Stepwise replacements in a nanobody against an I42 family protein

The target was a protease inhibitor I42 family protein from unclassified Roseateles, possibly one domain of it.

Target sequence: MRLKFEAGKPFELKLGSAPSTGYLWEPLTPPAGLRVSELAMEQVAAPSPGDGGQQVFQVLADKPGHYVLAFQYKRRWEREPIETRVIELDLY

Starting nanobody, numbered sequentially along the chain: QVQLVESGGGLVRTGGSLRLSCAASGSDVRILLAKWYRQAPGLQREWIATIIVGRSPIYASSVEGRFTGSRENEETVYLYLNNLEPEDTAVYYCEVYLSGRLGSYWGQGTQVTVSS

The two are predicted to dock like this:
Amino acid sequence: MRLKFEAGKPFELKLGSAPSTGYLWEPLTPPAGLRVSELAMEQVAAPSPGDGGQQVFQVLADKPGHYVLAFQYKRRWEREPIETRVIELDLY
Amino acid sequence: QVQLVESGGGLVRTGGSLRLSCAASGSDVRILLAKWYRQAPGLQREWIATIIVGRSPIYASSVEGRFTGSRENEETVYLYLNNLEPEDTAVYYCEVYLSGRLGSYWGQGTQVTVSS
């Protein structure tokens, strides 16, 4: 998945999860200059009716560039994820 | 520091096969995305395959059905070249994006020569 966003402005990535199963998305360490943090639902800037059962991550890059970000879908007590999702970001 | 090395090239006859390797070395390297390119003498570099963790590989039409990419482990990807033809003669390069690292890394290339 390859997405375009403006650098210097935070944006949101929404990932579907089933929290009752114990599986959650966790970001892998982002590259330098890219900050990623998970938002609580009341912090979501662009909420939508289908946001239940999703994790929302706020992302900010200070500089334009091409960044690659990854998330792992796993239970915290398990070593191996059941899914890895890679997102290419073109920030202008 | 991270180093990326392509290997597995060589001289083969038409119809032959090769396995190219792209290996990243360094502290805590993990390949998230790898792209294979090739460049024949006097031509522009051509994208041929993309290997993305968690998704099926994507191929250029010129190699689809003959070339197969795979991720061996977190540090190494392969490109299997089958049914090689003389027009596949080129230097093959990989470009990788690593978890936690900014930008991409390129290897020095590995030569593939296909004789008739």

All structures and changes in binding described here were predicted, not measured.

The first step was R30K+L33S, in CDR1, where R30 rested against target L28 and L33 against target E88. Predicted binding trailed far behind that of the starting design, which remained the incumbent. The variant could not be placed reliably on the target. Lysine kept the charge, so the loss of leucine's nonpolar bulk seemed the likelier cause, though neither replacement was tried alone.

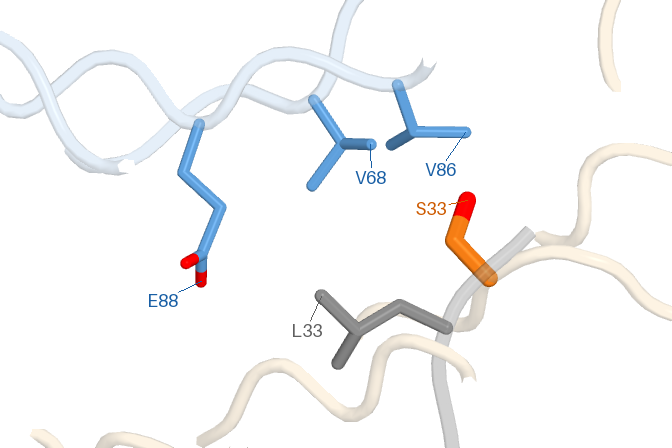
L33S beside target V68, V86 and E88, with the old side chain gray, the new one orange and target residues blue. These views use one predicted model apiece and draw its polar contacts as dashes; the text follows the consensus of the predictions, so the two can differ.

Y97H+G100R altered CDR3. Y97 lay against target H66 and V68, and G100 shared a backbone hydrogen bond with target T29. With this pair, modelled binding got much worse, and no dependable pose emerged. Histidine offered less packing surface, and arginine may have strained a backbone shape that suited glycine.

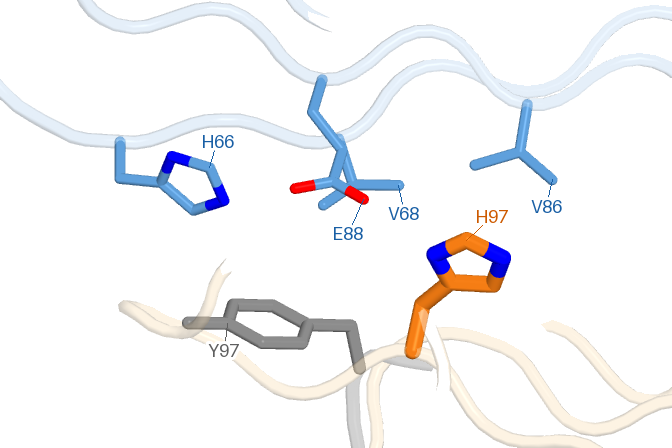
Y97H with target H66, V68, V86 and E88.

In L32G+S99A, the old leucine sat on target V68, A70 and V86, while the serine only grazed target L28 and T29. Following these replacements, the nanobody was predicted to bind far more weakly. Its placement became uncertain, plausibly because glycine had no side chain to cover that hydrophobic patch on the target's strands.

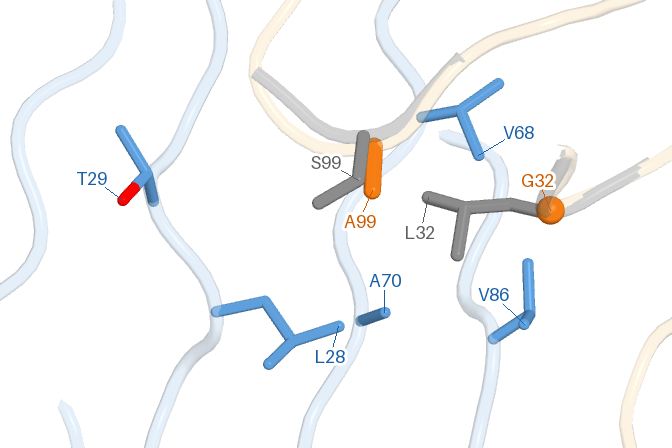
L32G+S99A laid onto the incumbent's pose, with target L28, T29, V68, A70 and V86.

The next step, I52F+L102P, replaced a CDR2 isoleucine touching target V86 and a CDR3 leucine touching target P31 and Y67. The computed effect was a looser hold. F52 found no stable partner and P102 only brushed target P31, although binder L33 gained contact with target V68. Two weakened packing sites probably outweighed that gain.

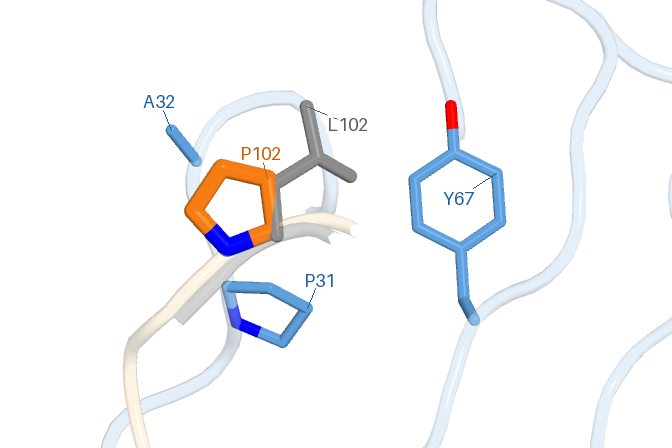
L102P with target P31, A32 and Y67.

R30Q+Y97W+G100T involved R30's contact with target L28, Y97's with target H66 and V68, and G100's backbone bond to target T29. The variant's expected binding fell far short of the incumbent's, with no credible arrangement of the complex. A larger ring or a branched residue in place of glycine might have crowded CDR3.

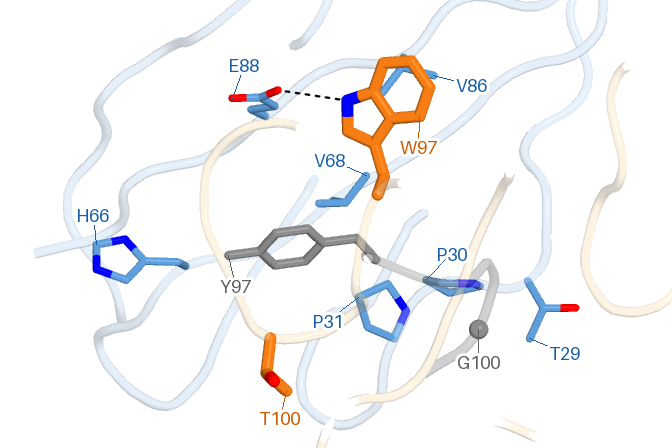
Y97W+G100T with target T29, P30, H66 and V68.

L33D+K35R changed two neighbours of target E88. L33 leaned on it, and K35 formed a salt bridge with it while lying near the similarly charged target R2. Here, predicted binding got much worse and the pose was unresolved. Aspartate beside glutamate could have introduced repulsion, and arginine may have fitted poorly near another arginine.

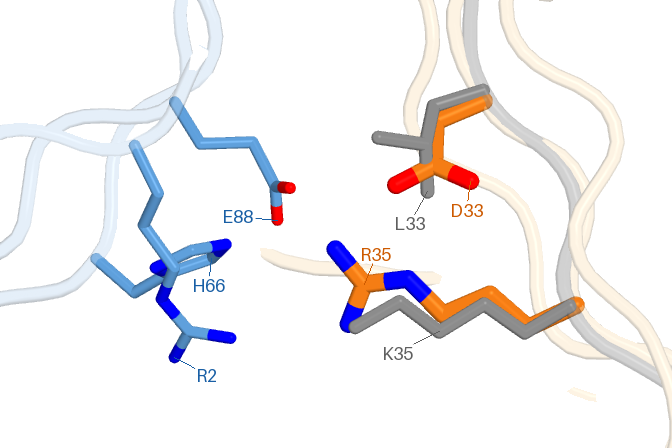
L33D+K35R laid onto the incumbent's pose, with target R2, H66 and E88.

Before R55Q+G100R+L102S, R55 skimmed target M1, G100 bonded to the backbone of target T29, and L102 covered target P31 and Y67. Afterwards, the modelled nanobody bound more weakly, in a different pose. Q55 met target P31 and hydrogen-bonded to the backbone of target V68, R100 approached the positive target R2, and S102 had no lasting contact. The new contacts apparently did not repay the lost packing and the charge repulsion.

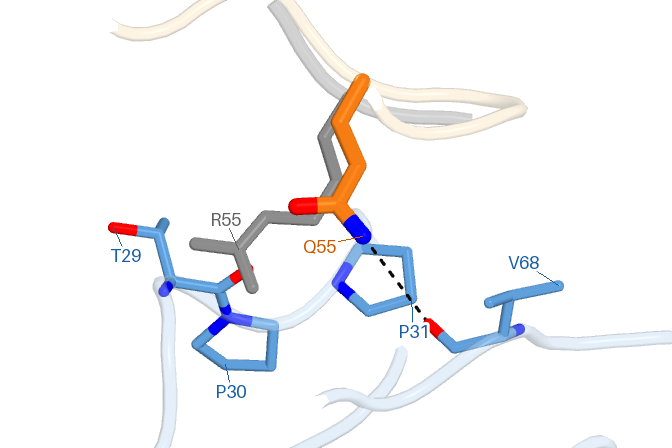
R55Q with target T29, P30, P31 and V68, the old binder laid onto the new pose.

S99L+L102Q exchanged a serine that scarcely reached target L28 and T29 and the leucine on target P31 and Y67. The predicted hold was tighter, and this variant became the incumbent. L99 now packed against target L28 and T29, and Q102 kept contact with target Y67, while binder R30 lost its packing on target L28. Leucine probably filled space along the target loop that serine had left open, although glutamine may also have contributed.

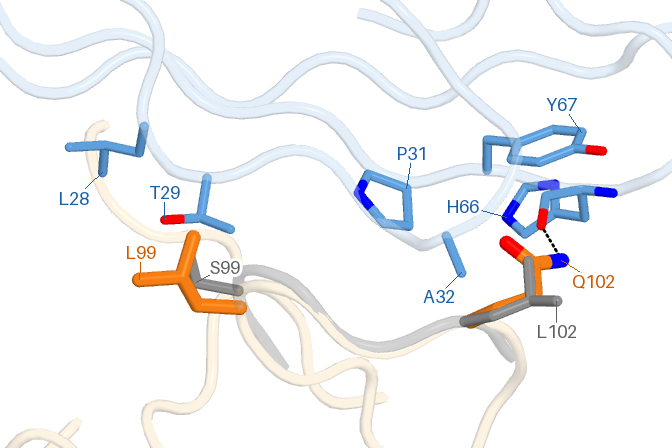
S99L+L102Q with target L28, T29, P31 and Y67.

On that background came I52Y+V53W+R101K. I52 contacted target V86, V53 contacted target T84, and R101 lightly touched target P31. Computed binding surpassed that of the incumbent, so all three were carried forward. Y52 stayed on target V86 and added a hydrogen bond to target E88, while W53 spanned target T84 and L28. K101 remained marginal, and binder L33 picked up target V68. The aromatics were the likeliest contributors, tyrosine pairing a packing ring with a hydrogen-bond donor and tryptophan reaching farther than valine.

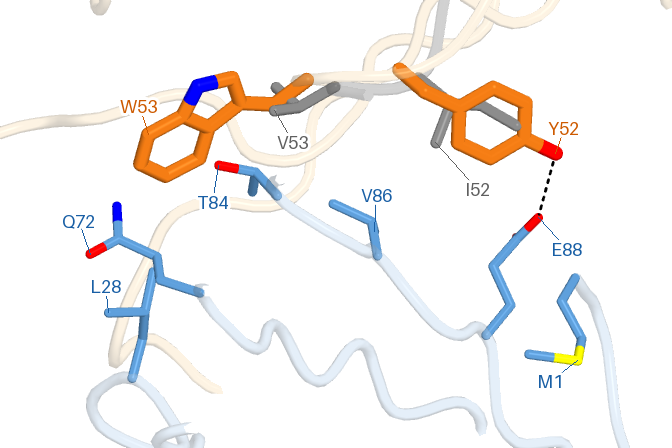
I52Y+V53W with target L28, T84, V86 and E88.

R55S+S104G concerned two residues with no consistent target contact in the incumbent. With these, predicted binding got better, and both were kept. Neither new residue engaged the target steadily, but binder L32 regained packing on target V86 and Y52 added packing on target E88. The contacts gave no direct explanation; the loops may have settled differently.

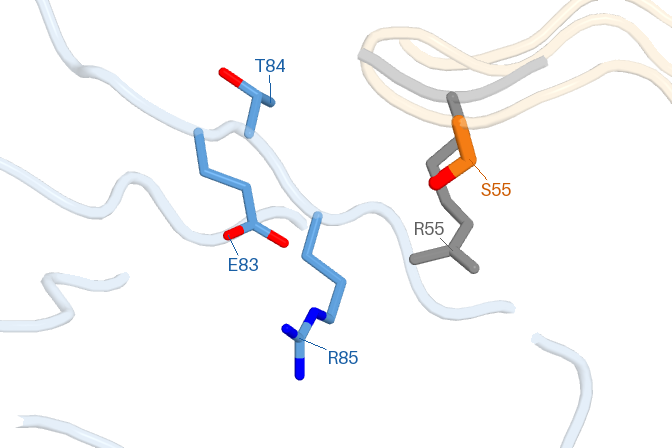
R55S with target E83, T84 and R85.

L99R+G100D replaced the leucine on target L28 and T29 and a glycine that by now only skirted target T29, P30 and P31. Following this step, the nanobody was expected to bind far more weakly, and it had no reliable pose. Two charged side chains probably suited this largely nonpolar loop poorly.

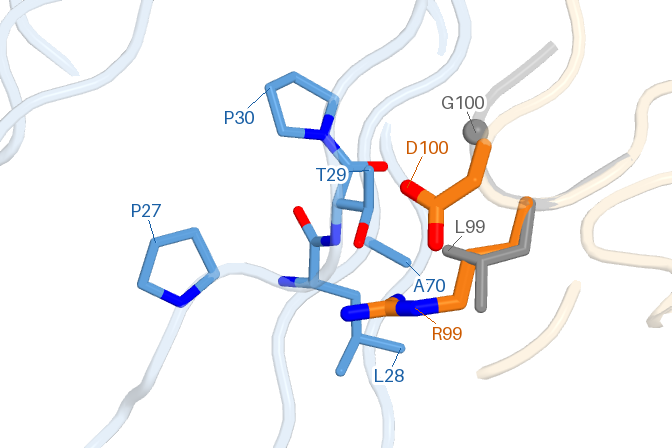
L99R+G100D laid onto the incumbent's pose, with target L28, T29 and P30.

In G54F+Y97Q+G100N, G54 had been just touching target T84, Y97 pressing on target H66 and V68, and G100 grazing target T29 to P31. The modelled hold was much looser, with no settled placement. Glutamine gave up an aromatic face, and either glycine site may have lacked room for a side chain.

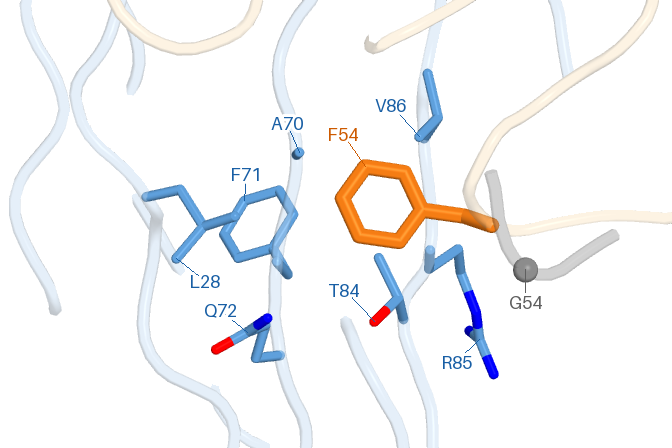
G54F laid onto the incumbent's pose, with target L28, Q72, T84 and V86.

Y97D+G100V again replaced the ring on target H66 and V68 and the glycine beside target T29 to P31. Predicted binding lagged far behind the incumbent's, and the complex was poorly defined. Burying aspartate against a valine would be costly, and branching at binder position 100 could have distorted CDR3.

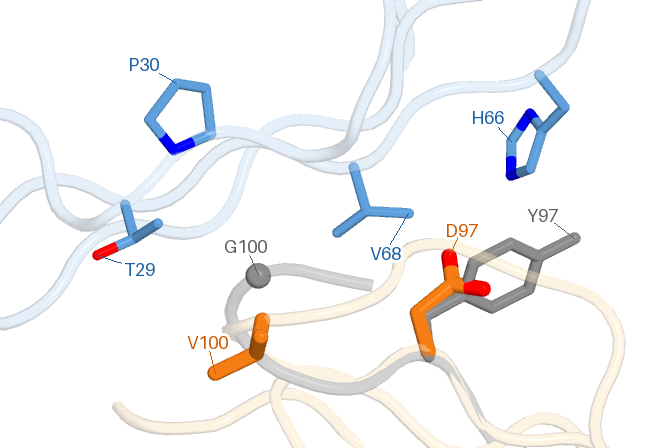
Y97D+G100V laid onto the incumbent's pose, with target T29, P30, H66 and V68.

Next was Y52L+L99I+G100S. Y52 lay on target V86 and E88 and hydrogen-bonded to the latter, L99 met target L28 and T29, and G100 bordered the same loop. In this case, computed binding got much worse, leaving no trustworthy contacts to inspect. Leucine could not supply tyrosine's hydrogen bond, and the CDR3 replacements may have disturbed the loop's fit.

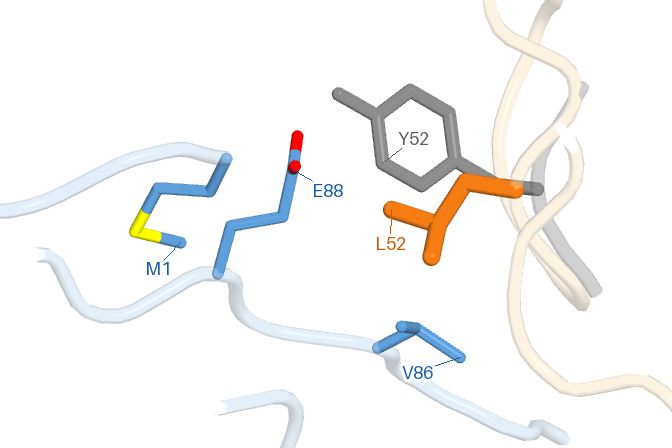
Y52L laid onto the incumbent's pose, with target M1, V86 and E88.

Y52F+G100I changed the tyrosine that engaged target V86 and E88 and the glycine near target T29 to P31. After these replacements, the nanobody was predicted to bind much more weakly, with no convincing pose. Phenylalanine lacked the hydroxyl for the bond to target E88, but bulky isoleucine in place of glycine could equally have been responsible.

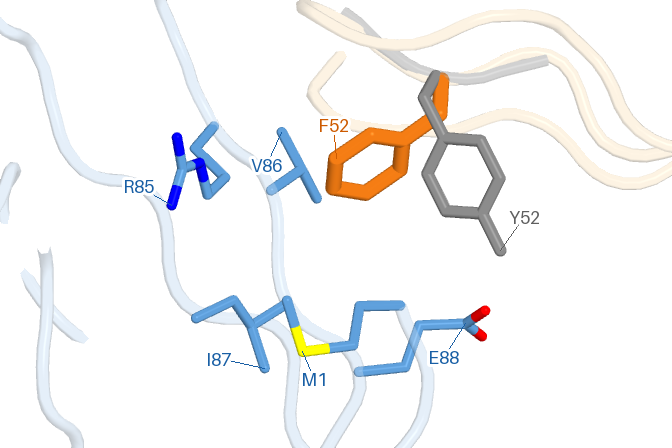
Y52F laid onto the incumbent's pose, with target M1, V86 and E88.

In L33I+G54K+G100E, the old leucine rested on target V68 and E88, while G54 brushed target T84 and G100 brushed target T29 to P31. The expected effect was a far looser hold. The binding geometry was uncertain, so the cause was too, though two long, charged side chains at glycine sites were plausible suspects.

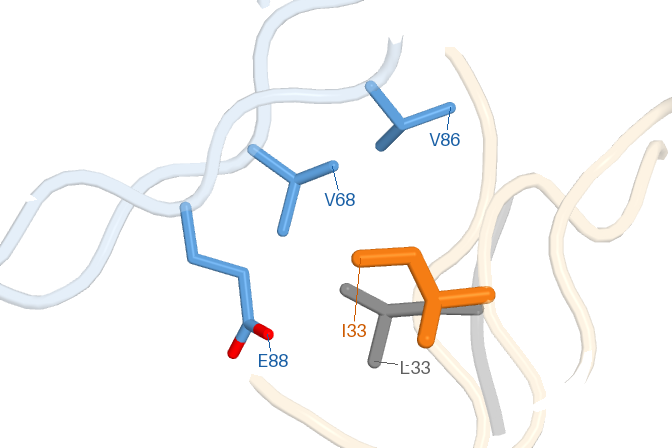
L33I with target V68, V86 and E88.

L33I+Y52L+Y97M involved three residues facing the target's strands: L33 on target V68 and E88, Y52 on target V86 and E88, and Y97 on target H66 and V68. Modelled binding trailed the incumbent's by a wide margin. I33 added target V86, M97 added target Y67, and binder G103 gained a backbone hydrogen bond with target H66. However, L52 had no steady partner, binder L99 lost its packing on target T29, and binder Q102 lost both its packing on target P31 and a hydrogen bond it had been making to the backbone of target H66. Touching additional residues apparently did not make up for these losses.

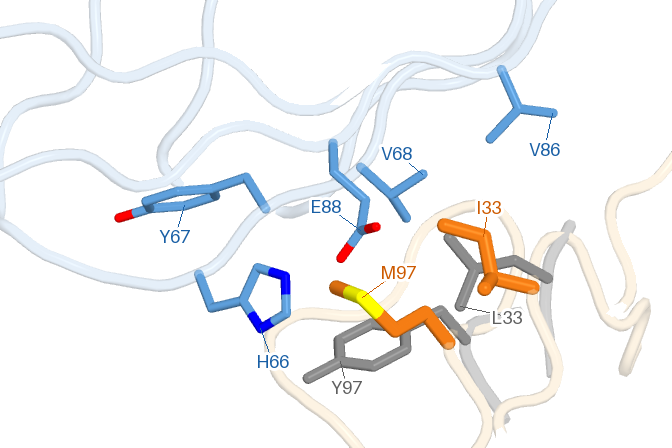
L33I+Y97M with target H66, Y67, V68, V86 and E88.

T50H+Y52W centred on target E88, which T50 hardly reached and Y52 both packed against and hydrogen-bonded. With this pair, predicted binding got worse. H50 formed its own hydrogen bond to target E88, while W52 kept only target V86. Dividing the work between two residues seemed less effective than leaving it to one tyrosine.

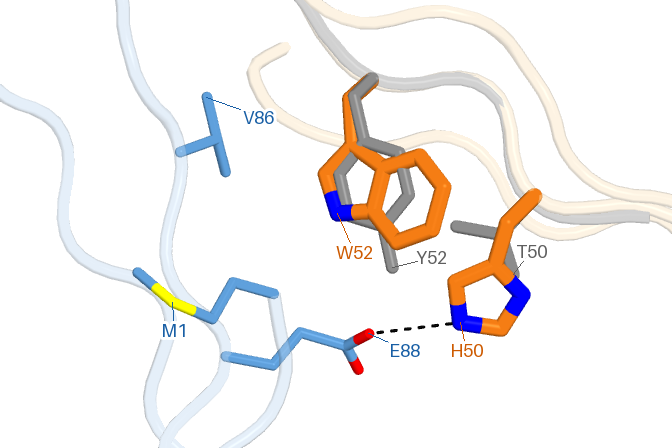
T50H+Y52W with target M1, V86 and E88.

G100S+K101L replaced two lightly engaged residues, G100 beside target T29 to P31 and K101 beside target P31. Following this step, the nanobody was computed to bind far more weakly and could not be positioned with confidence. Such faint contacts did not explain the drop, which suggested an effect on the shape of CDR3.

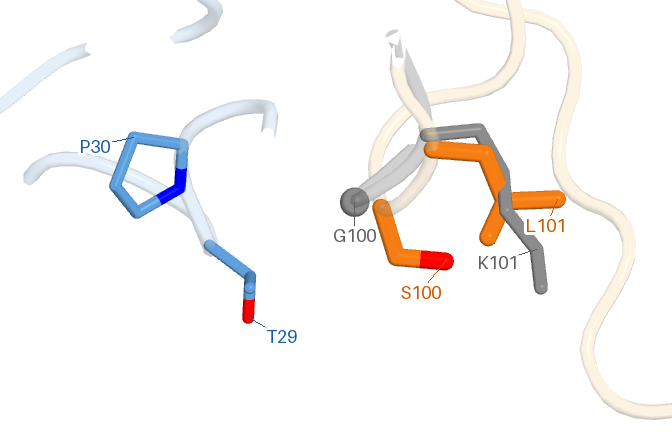
G100S+K101L laid onto the incumbent's pose, with target T29 and P30.

The best design overall carried I52Y+V53W+R55S+S99L+R101K+L102Q+S104G. Its predicted binding was far better than that of the starting nanobody, and its interface was modelled with confidence.

Final sequence: QVQLVESGGGLVRTGGSLRLSCAASGSDVRILLAKWYRQAPGLQREWIATIYWGSSPIYASSVEGRFTGSRENEETVYLYLNNLEPEDTAVYYCEVYLLGKQGGYWGQGTQVTVSS

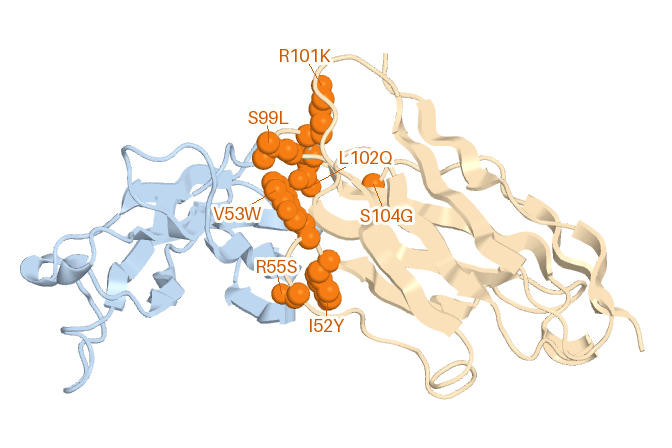
The whole final complex, with the target pale blue, the binder pale orange and side chains that differ from the start as orange spheres.

The predictions favored a binder that covered the target's strands with nonpolar and aromatic side chains. Binder L32 lay on target V68, A70 and V86, L33 on target V68 and E88, Y97 on target H66 and V68, and W53 between target T84 and L28. Target E88 was served by a salt bridge from binder K35 and a hydrogen bond from Y52, which also covered target V86. Along the target's loop, the favored design used leucine at binder position 99 against target L28 and T29, and glutamine at 102 to pack on target P31 and Y67 and bond to the backbone of target H66. It also had small residues at binder positions 55 and 104, outside the main contacts.

The predictions argued against shrinking binder L32, putting polar residues at 33 or charge at 99, and giving up the tyrosines at 52 and 97. Every variant that replaced binder G100 also fared worse, making that glycine worth keeping despite its light contact. Because replacements always came in groups, these preferences were inferences from combinations, with no single position tested alone.